# Minibinder design against a putative ester cyclase

The target is a putative ester cyclase from Actinomycetes.

Target sequence: MDAETVVRSYLTAGDAGAECTLAELVAKDVVTHAPGRVTIAGREATIATWRAARGGLSQLSHRVMEMVTRGDTVAVRVEVSGLHTGTFLGVPPTGARVTVDQALFVRLEEGRIVEMWEIVDTAAGLQQLGALGPRQLSPGG

Starting binder sequence: DVYSFEQALFILQMFHNFLRENDLDLAKMSPEEKQEAVVEFLKYLKKEGVTVDTEVAKSTLNRDISQ

Backbone model:
Amino acid sequence: MDAETVVRSYLTAGDAGAECTLAELVAKDVVTHAPGRVTIAGREATIATWRAARGGLSQLSHRVMEMVTRGDTVAVRVEVSGLHTGTFLGVPPTGARVTVDQALFVRLEEGRIVEMWEIVDTAAGLQQLGALGPRQLSPGG
Amino acid sequence: DVYSFEQALFILQMFHNFLRENDLDLAKMSPEEKQEAVVEFLKYLKKEGVTVDTEVAKSTLNRDISQ
Repeated sequence: MDAETVVRSYLTAGDAGAECTLAELVAKDVVTHAPGRVTIAGREATIATWRAARGGLSQLSHRVMEMVTRGDTVAVRVEVSGLHTGTFLGVPPTGARVTVDQALFVRLEEGRIVEMWEIVDTAAGLQQLGALGPRQLSPGG
Repeated sequence: DVYSFEQALFILQMFHNFLRENDLDLAKMSPEEKQEAVVEFLKYLKKEGVTVDTEVAKSTLNRDISQ
């Protein structure tokens, strides 16, 4: 399975809560470097963070916008979206649909994800949820 | 610390998912039960392999449960 197919499958499985599939796609000792310099170490931690994301956003979707592969690394530009129906980014549910940009750099070995770097447009997310000053979610007219 | 804000957001997201998965509702809990949930959550993060700054986590969670 080529690297880009693995990365697409990972995002699809995460959105779907397909934990057995997630476990097959990542190494046991996978490491994610998440926003805020949080380190997520291990397959089980990786799955737990997907559960937390689905807990905050219903209809969670990671849509691949562009991928570039160099060697054993895939860089992917992602549009993340969902309905704010649980606590997400520390904000109680608002019912708003949120859409933010994400970038991932994914390193693979032998067809499995071994390391990831995650960058998220957190400010855009907070603004849409009303947690970063005034915002206009529904412009007049 | 320049990363403490985003780290706090991650911690809160994980904490509230932890509460949901354990059928815990902060609004129905005593101050003592809230403190116990924080302690159990921090143990959960360490066991899972999620590394956060201990002081950021304690500050964030104590503020969250205190309102």

All structures and outcomes here are computed predictions, and none has been tested experimentally.

Step 1. The starting binder receives Q13V and Y44W. Q13, in helix 1, lies against target A52 and F88, while Y44, in helix 2, only grazes target A48. Predicted binding is improved, and this design becomes the template, the best so far on which further changes are made. V13 adds target L89 to its contacts, and W44 rests on target A48. Binder R20 now reaches target G55 and the T87 backbone, and binder E21 forms a salt bridge with target R51. Both new side chains plausibly suit their nonpolar surroundings, though their effects cannot be separated.

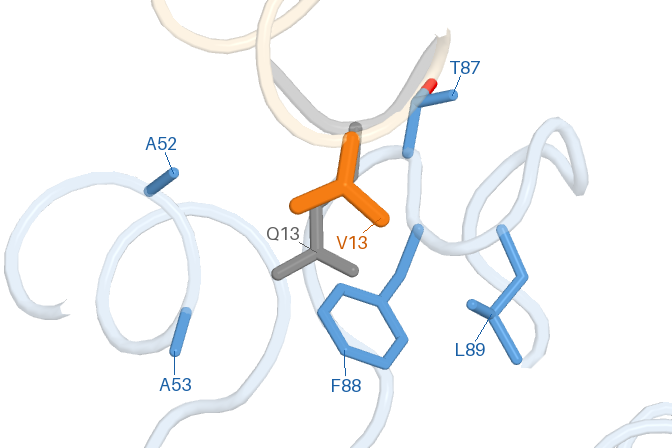
Q13V beside target A52, F88 and L89, with the old side chain gray, the new one orange and target residues blue. These views use one predicted model apiece and draw its polar contacts as dashes; a bond that most other predictions lack is treated as absent in the text.

Step 2. The changes are F5M and V50R. F5, in helix 1, leans on target L126, and loop residue V50 brushes target V38, T39 and A45. The variant ranks far lower. It has no reliable modelled pose, so the cause is uncertain: losing an aromatic ring or placing a long, charged side chain beside a largely nonpolar surface could each be costly.

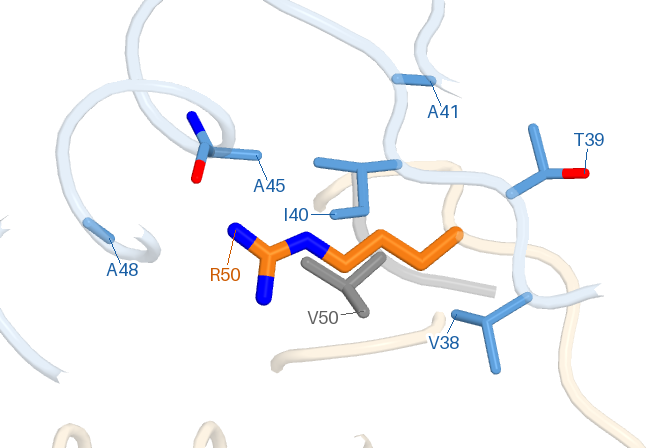
V50R near target V38, T39 and A45.

Step 3. E6Q and E21D alter helix 1. E6 contacts target P35, G36 and T122, hydrogen bonding to the last, and E21 pairs with target R51. Predicted binding is greatly reduced. Q6 keeps P35 but bonds to the G36 backbone instead of T122, while D21 hardly reaches R51. Aspartate may be too short for the salt bridge, but either change could be responsible.

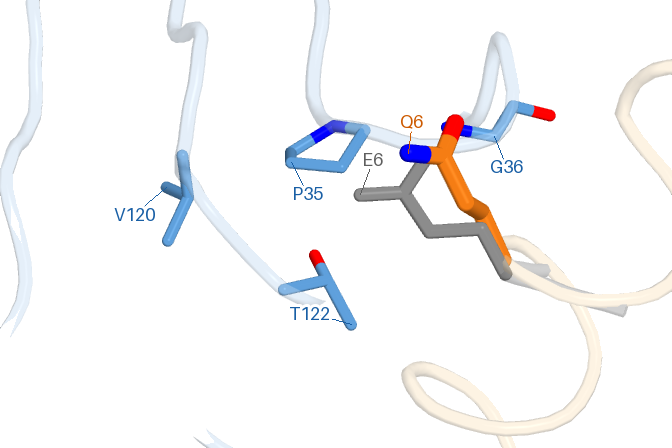
E6Q with target P35, G36 and T122.

Step 4. F5I is paired with G49L. F5 touches target L126, and G49, in the loop after helix 2, makes a backbone-to-backbone hydrogen bond with target A41. This design ranks far below the template. No dependable pose emerges. Glycine permits backbone angles that leucine disfavors, so the loop may be distorted, although the ring at position 5 is also gone.

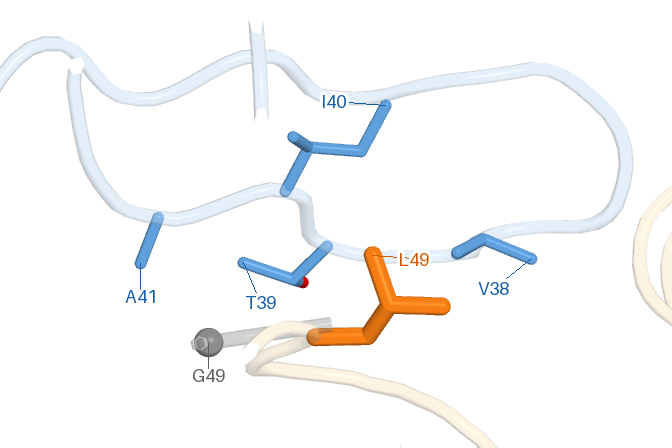
G49L, overlaid on the template's pose, near target I40 and A41.

Step 5. Next come Y3S and T51N. Y3, early in helix 1, lies on target G36 and R37 and hydrogen bonds to R37; loop residue T51 pairs its backbone with that of target T39. Predicted binding is essentially unchanged, and the template stays. S3 makes only faint contact, and binder E6 packs less closely. N51 keeps the backbone pairing and adds a hydrogen bond and packing with T39. Gains may offset losses, or neither side chain may matter much.

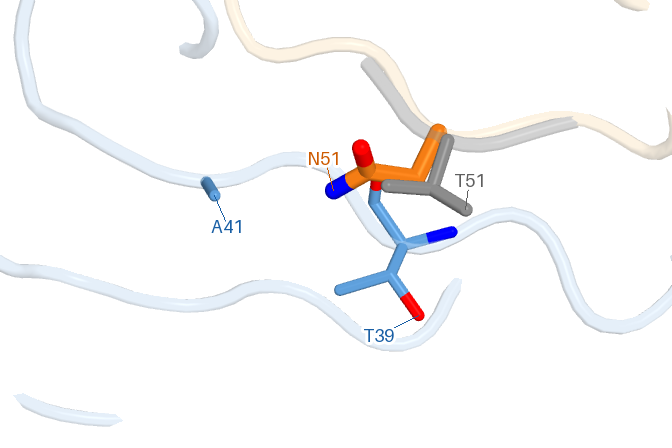
T51N next to target T39 and A41.

Step 6. F10M and M14T change neighboring turns of helix 1. F10 sits against target V38, I40 and T49, and M14 against target A48 and T49. The result is a large reduction in predicted binding. The complex cannot be modelled with confidence. Both replacements are smaller, which probably leaves this mostly hydrophobic patch poorly filled.

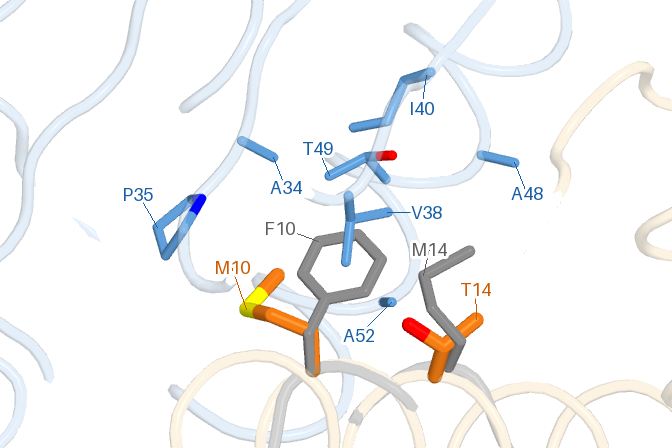
F10M and M14T, overlaid on the template's pose, with target V38, I40, A48 and T49.

Step 7. This step combines Y3H and L12N. Y3 engages target G36 and R37, while L12, in helix 1, covers target G90. The variant ranks much lower. H3 retains the tyrosine's contacts, and N12 still touches G90, adding a hydrogen bond to its backbone. Binder E6 loses some packing, but it does so harmlessly in step 5. The contacts do not explain the drop, though position 3's earlier tolerance casts suspicion on N12.

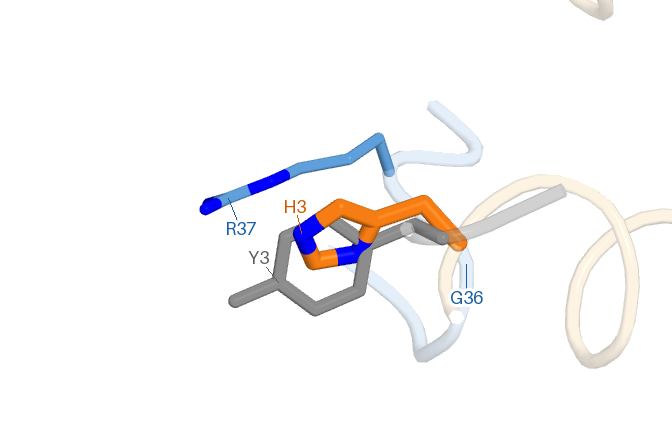
Y3H beside target G36 and R37.

Step 8. E6H is made with E48P. E6 contacts target P35, G36 and T122, and E48, at the end of helix 2, rests on target A45. Predicted binding is reduced. H6 keeps the packing without the T122 hydrogen bond. P48 has no stable target contact, and binder W44 leaves target A48, while L12, M14 and R20 in helix 1 gain contacts. Proline lacks a backbone NH and may disturb helix 2, although H6 could contribute.

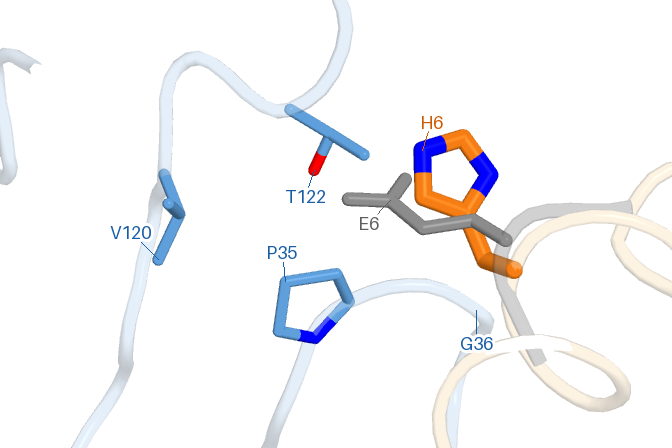
E6H among target P35, G36 and T122.

Step 9. The changes are E6R and G49I. E6 hydrogen bonds to target T122, and G49 to the backbone of target A41. The design falls far below the template in rank. Its pose is too uncertain to interpret. Isoleucine may strain the loop, as suspected for leucine in step 4, but the charge reversal at position 6 is another candidate.

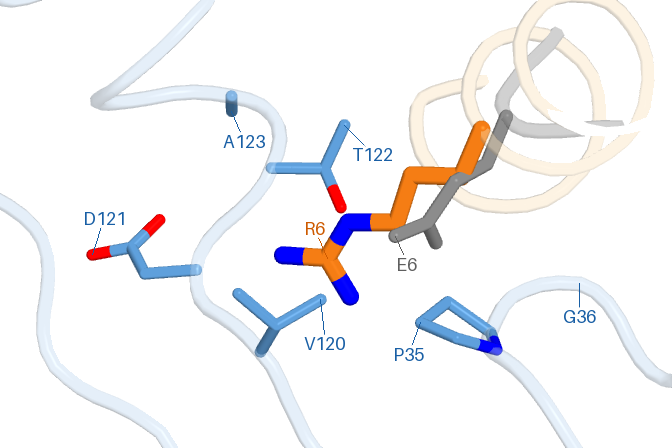
E6R near target P35, G36 and T122.

Step 10. L9M accompanies L12N, both in helix 1. L9 nestles against target L89 and L126, and L12 against target G90. Predicted binding is sharply reduced. M9 keeps the same partners, and N12 again touches and hydrogen bonds to G90. The contacts offer no clear reason, but the parallel with step 7 suggests that asparagine is a poor fit here, perhaps because it is small, polar and unfavorable in helices.

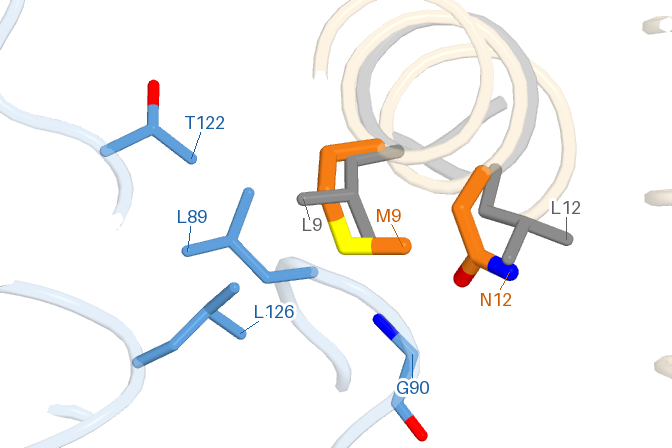
L9M and L12N with target L89, G90 and L126.

Step 11. L12H and E48V replace the residues touching target G90 and A45, respectively. The variant ranks about level with the template, which is retained. H12 still covers G90, so leucine appears not to be essential. V48 lies against target E44 and A45, with a backbone hydrogen bond to A45. Elsewhere, binder R20 loses its bond to target T87 and binder E21 its salt bridge, possibly cancelling a local gain.

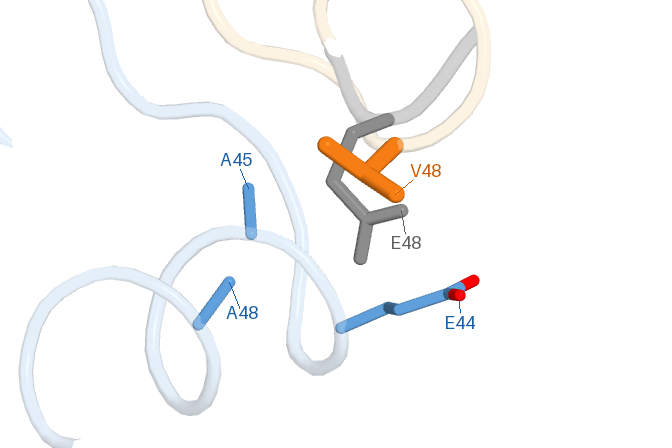
E48V beside target E44, A45 and A48.

Step 12. Q7K is combined with G49Q. Q7, in helix 1, touches target G36 and V38 and hydrogen bonds to the G36 backbone; G49 bonds to target A41. Predicted binding is much reduced. No trustworthy pose is found, as with the earlier replacements of G49. That pattern points to a need for glycine, though lysine may also fit poorly near target R37.

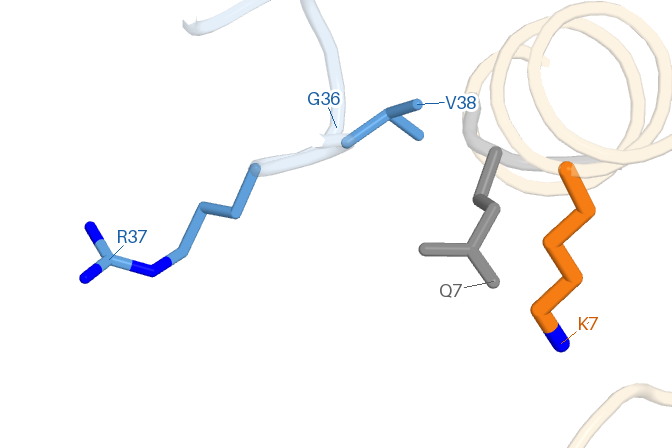
Q7K near target G36, R37 and V38.

Step 13. E6S and V13M alter helix 1, where E6 contacts target P35, G36 and T122, and V13 contacts target A52, F88 and L89. There is little change in rank, so the template stands. S6 only skims P35 and G36, suggesting that the T122 hydrogen bond is dispensable. M13 keeps A52 and F88, while binder L12 picks up L89, perhaps compensating. Binder E48 also comes close to the like-charged target E44.

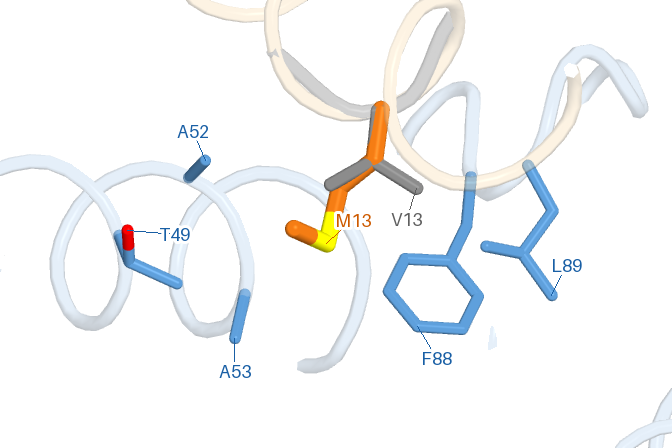
V13M with target A52, F88 and L89.

Step 14. The changes are Y3D and D64Y. Y3 lies along target G36 and R37, and D64, in helix 3, has no consistent target contact. The variant ranks higher and becomes the template. D3 forms a salt bridge with R37, and Y64 settles against target G90. Binder R20 switches its backbone partner from target T87 to A52, and binder E6 loses some packing. Charge pairing, added surface coverage or both may account for the gain.

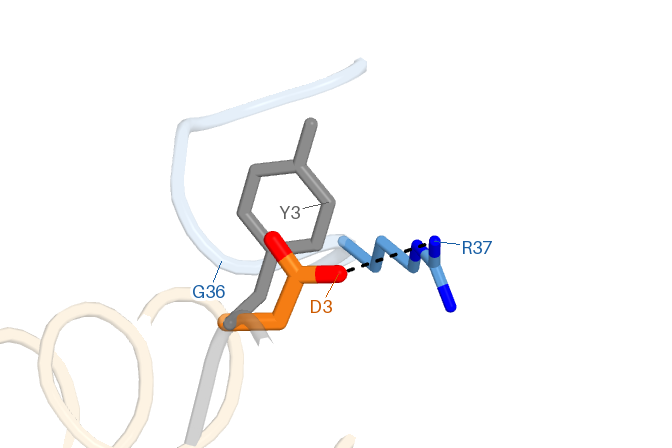
Y3D beside target G36 and R37.

Step 15. E21W and W44F replace the salt-bridge partner of target R51 and the ring resting on target A48. Predicted binding is heavily reduced. The model gives no convincing pose. A bulky W21 may be hard to accommodate, or F44 may cover too little. The missing salt bridge alone seems insufficient, since step 11 tolerates its loss.

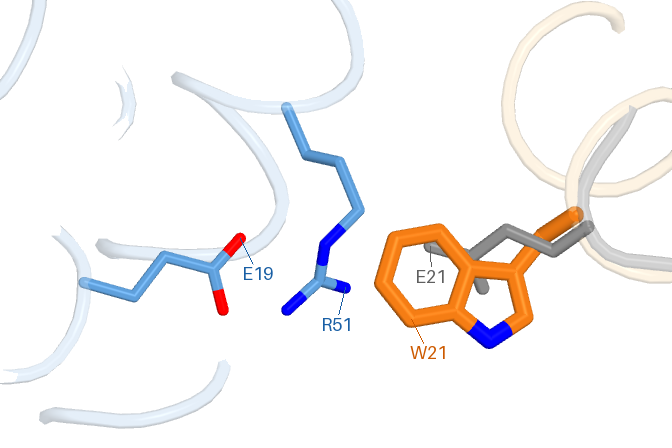
E21W, overlaid on the template's pose, near target E19 and R51.

Step 16. S4D and E6L both lie in helix 1. S4 makes no lasting target contact, while E6 touches target P35 and hydrogen bonds to T122. Predicted binding is about the same, and neither change is kept. D4 also has no steady partner, and L6 packs against P35 and T122. Nonpolar contact apparently serves about as well as the hydrogen bond.

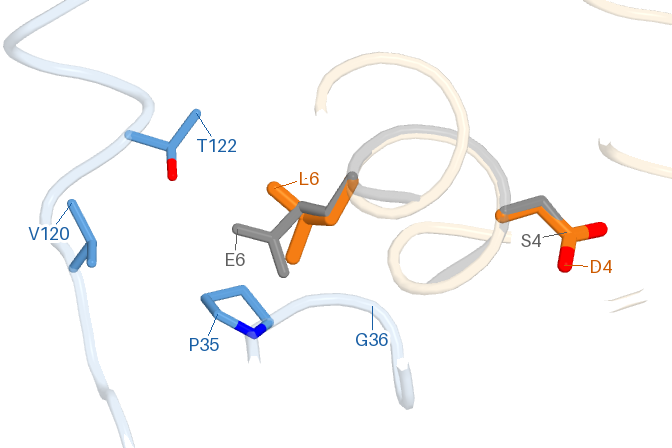
E6L and S4D with target P35, G36 and T122.

Step 17. N17H is paired with E48V. N17, in helix 1, touches target A52, and E48 now only grazes target A41, E44, A45 and A48. Predicted binding is improved, making this the new template. H17 spans target R51 and A52, and V48 sits against target E44 and A45. The ring offers more surface, and valine removes a negative charge near E44. E48V brings no net gain in step 11, but its partner and template differ there, so the credit remains shared.

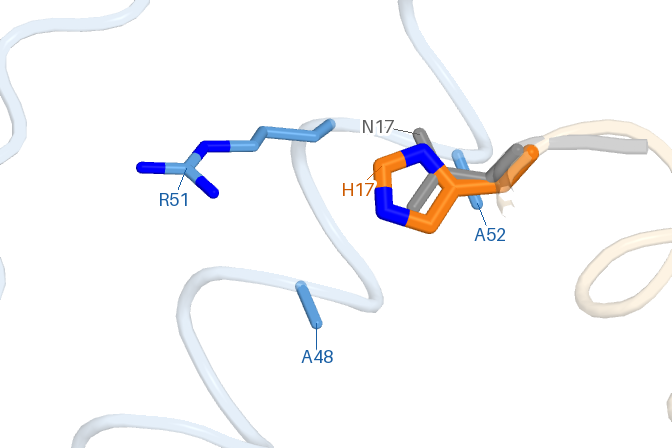
N17H beside target A48, R51 and A52.

Step 18. The changes are Q7T and W44N. Q7 packs against target G36 and V38 and bonds to the G36 backbone, and W44 rests on target A48. The variant ranks lower. T7 keeps the hydrogen bond but loses the packing, N44 has no persistent contact, and binder E6 loses its bond to target T122. The smaller side chains probably cover too little of the target.

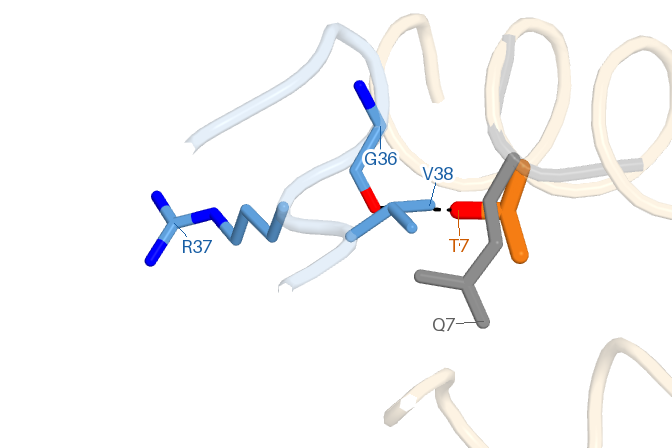
Q7T with target G36, R37 and V38.

The best design is the template from step 17, carrying Y3D, Q13V, N17H, Y44W, E48V and D64Y. It ranks far higher than the start, and its predicted interface is confident.

Final binder sequence: DVDSFEQALFILVMFHHFLRENDLDLAKMSPEEKQEAVVEFLKWLKKVGVTVDTEVAKSTLNRYISQ

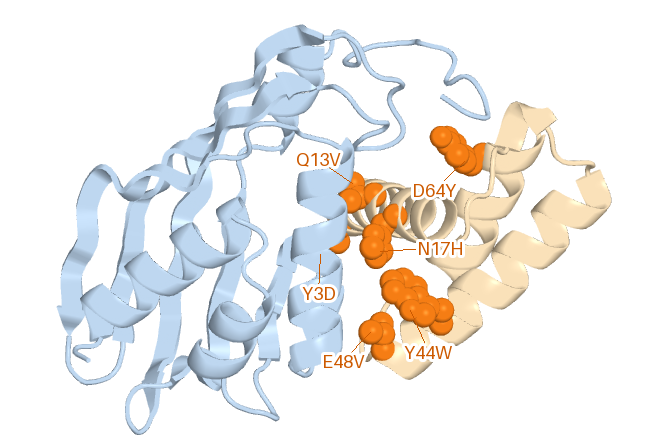
The final complex, with the target pale blue, the binder pale orange and side chains that differ from the start as orange spheres.

The predictions favor a largely hydrophobic face on binder helix 1: F5 and L9 at target L126, F10 at target V38, I40 and T49, valine or methionine at position 13 against target F88, and M14 at target A48 and T49. Binder Q7 adds packing and a hydrogen bond to the target G36 backbone. The binder loop pairs with the target strand, G49 with A41 and T51 with T39, while binder V52 packs against target V38.

Around this core, the best predictions have an acidic binder residue 3 facing target R37, histidine at 17 by target R51, tryptophan at 44 on target A48, valine at 48 near target E44, and tyrosine at 64 on target G90. Binder positions 3, 4, 6 and 51 tolerate some variation.

The predictions argue against replacing binder F5, Q7, E21 or G49, shrinking F10, M14 or W44, and introducing asparagine at 12, proline at 48 or arginine at 50. Because every change comes with a partner, these preferences are inferences, best supported for keeping G49 and avoiding N12.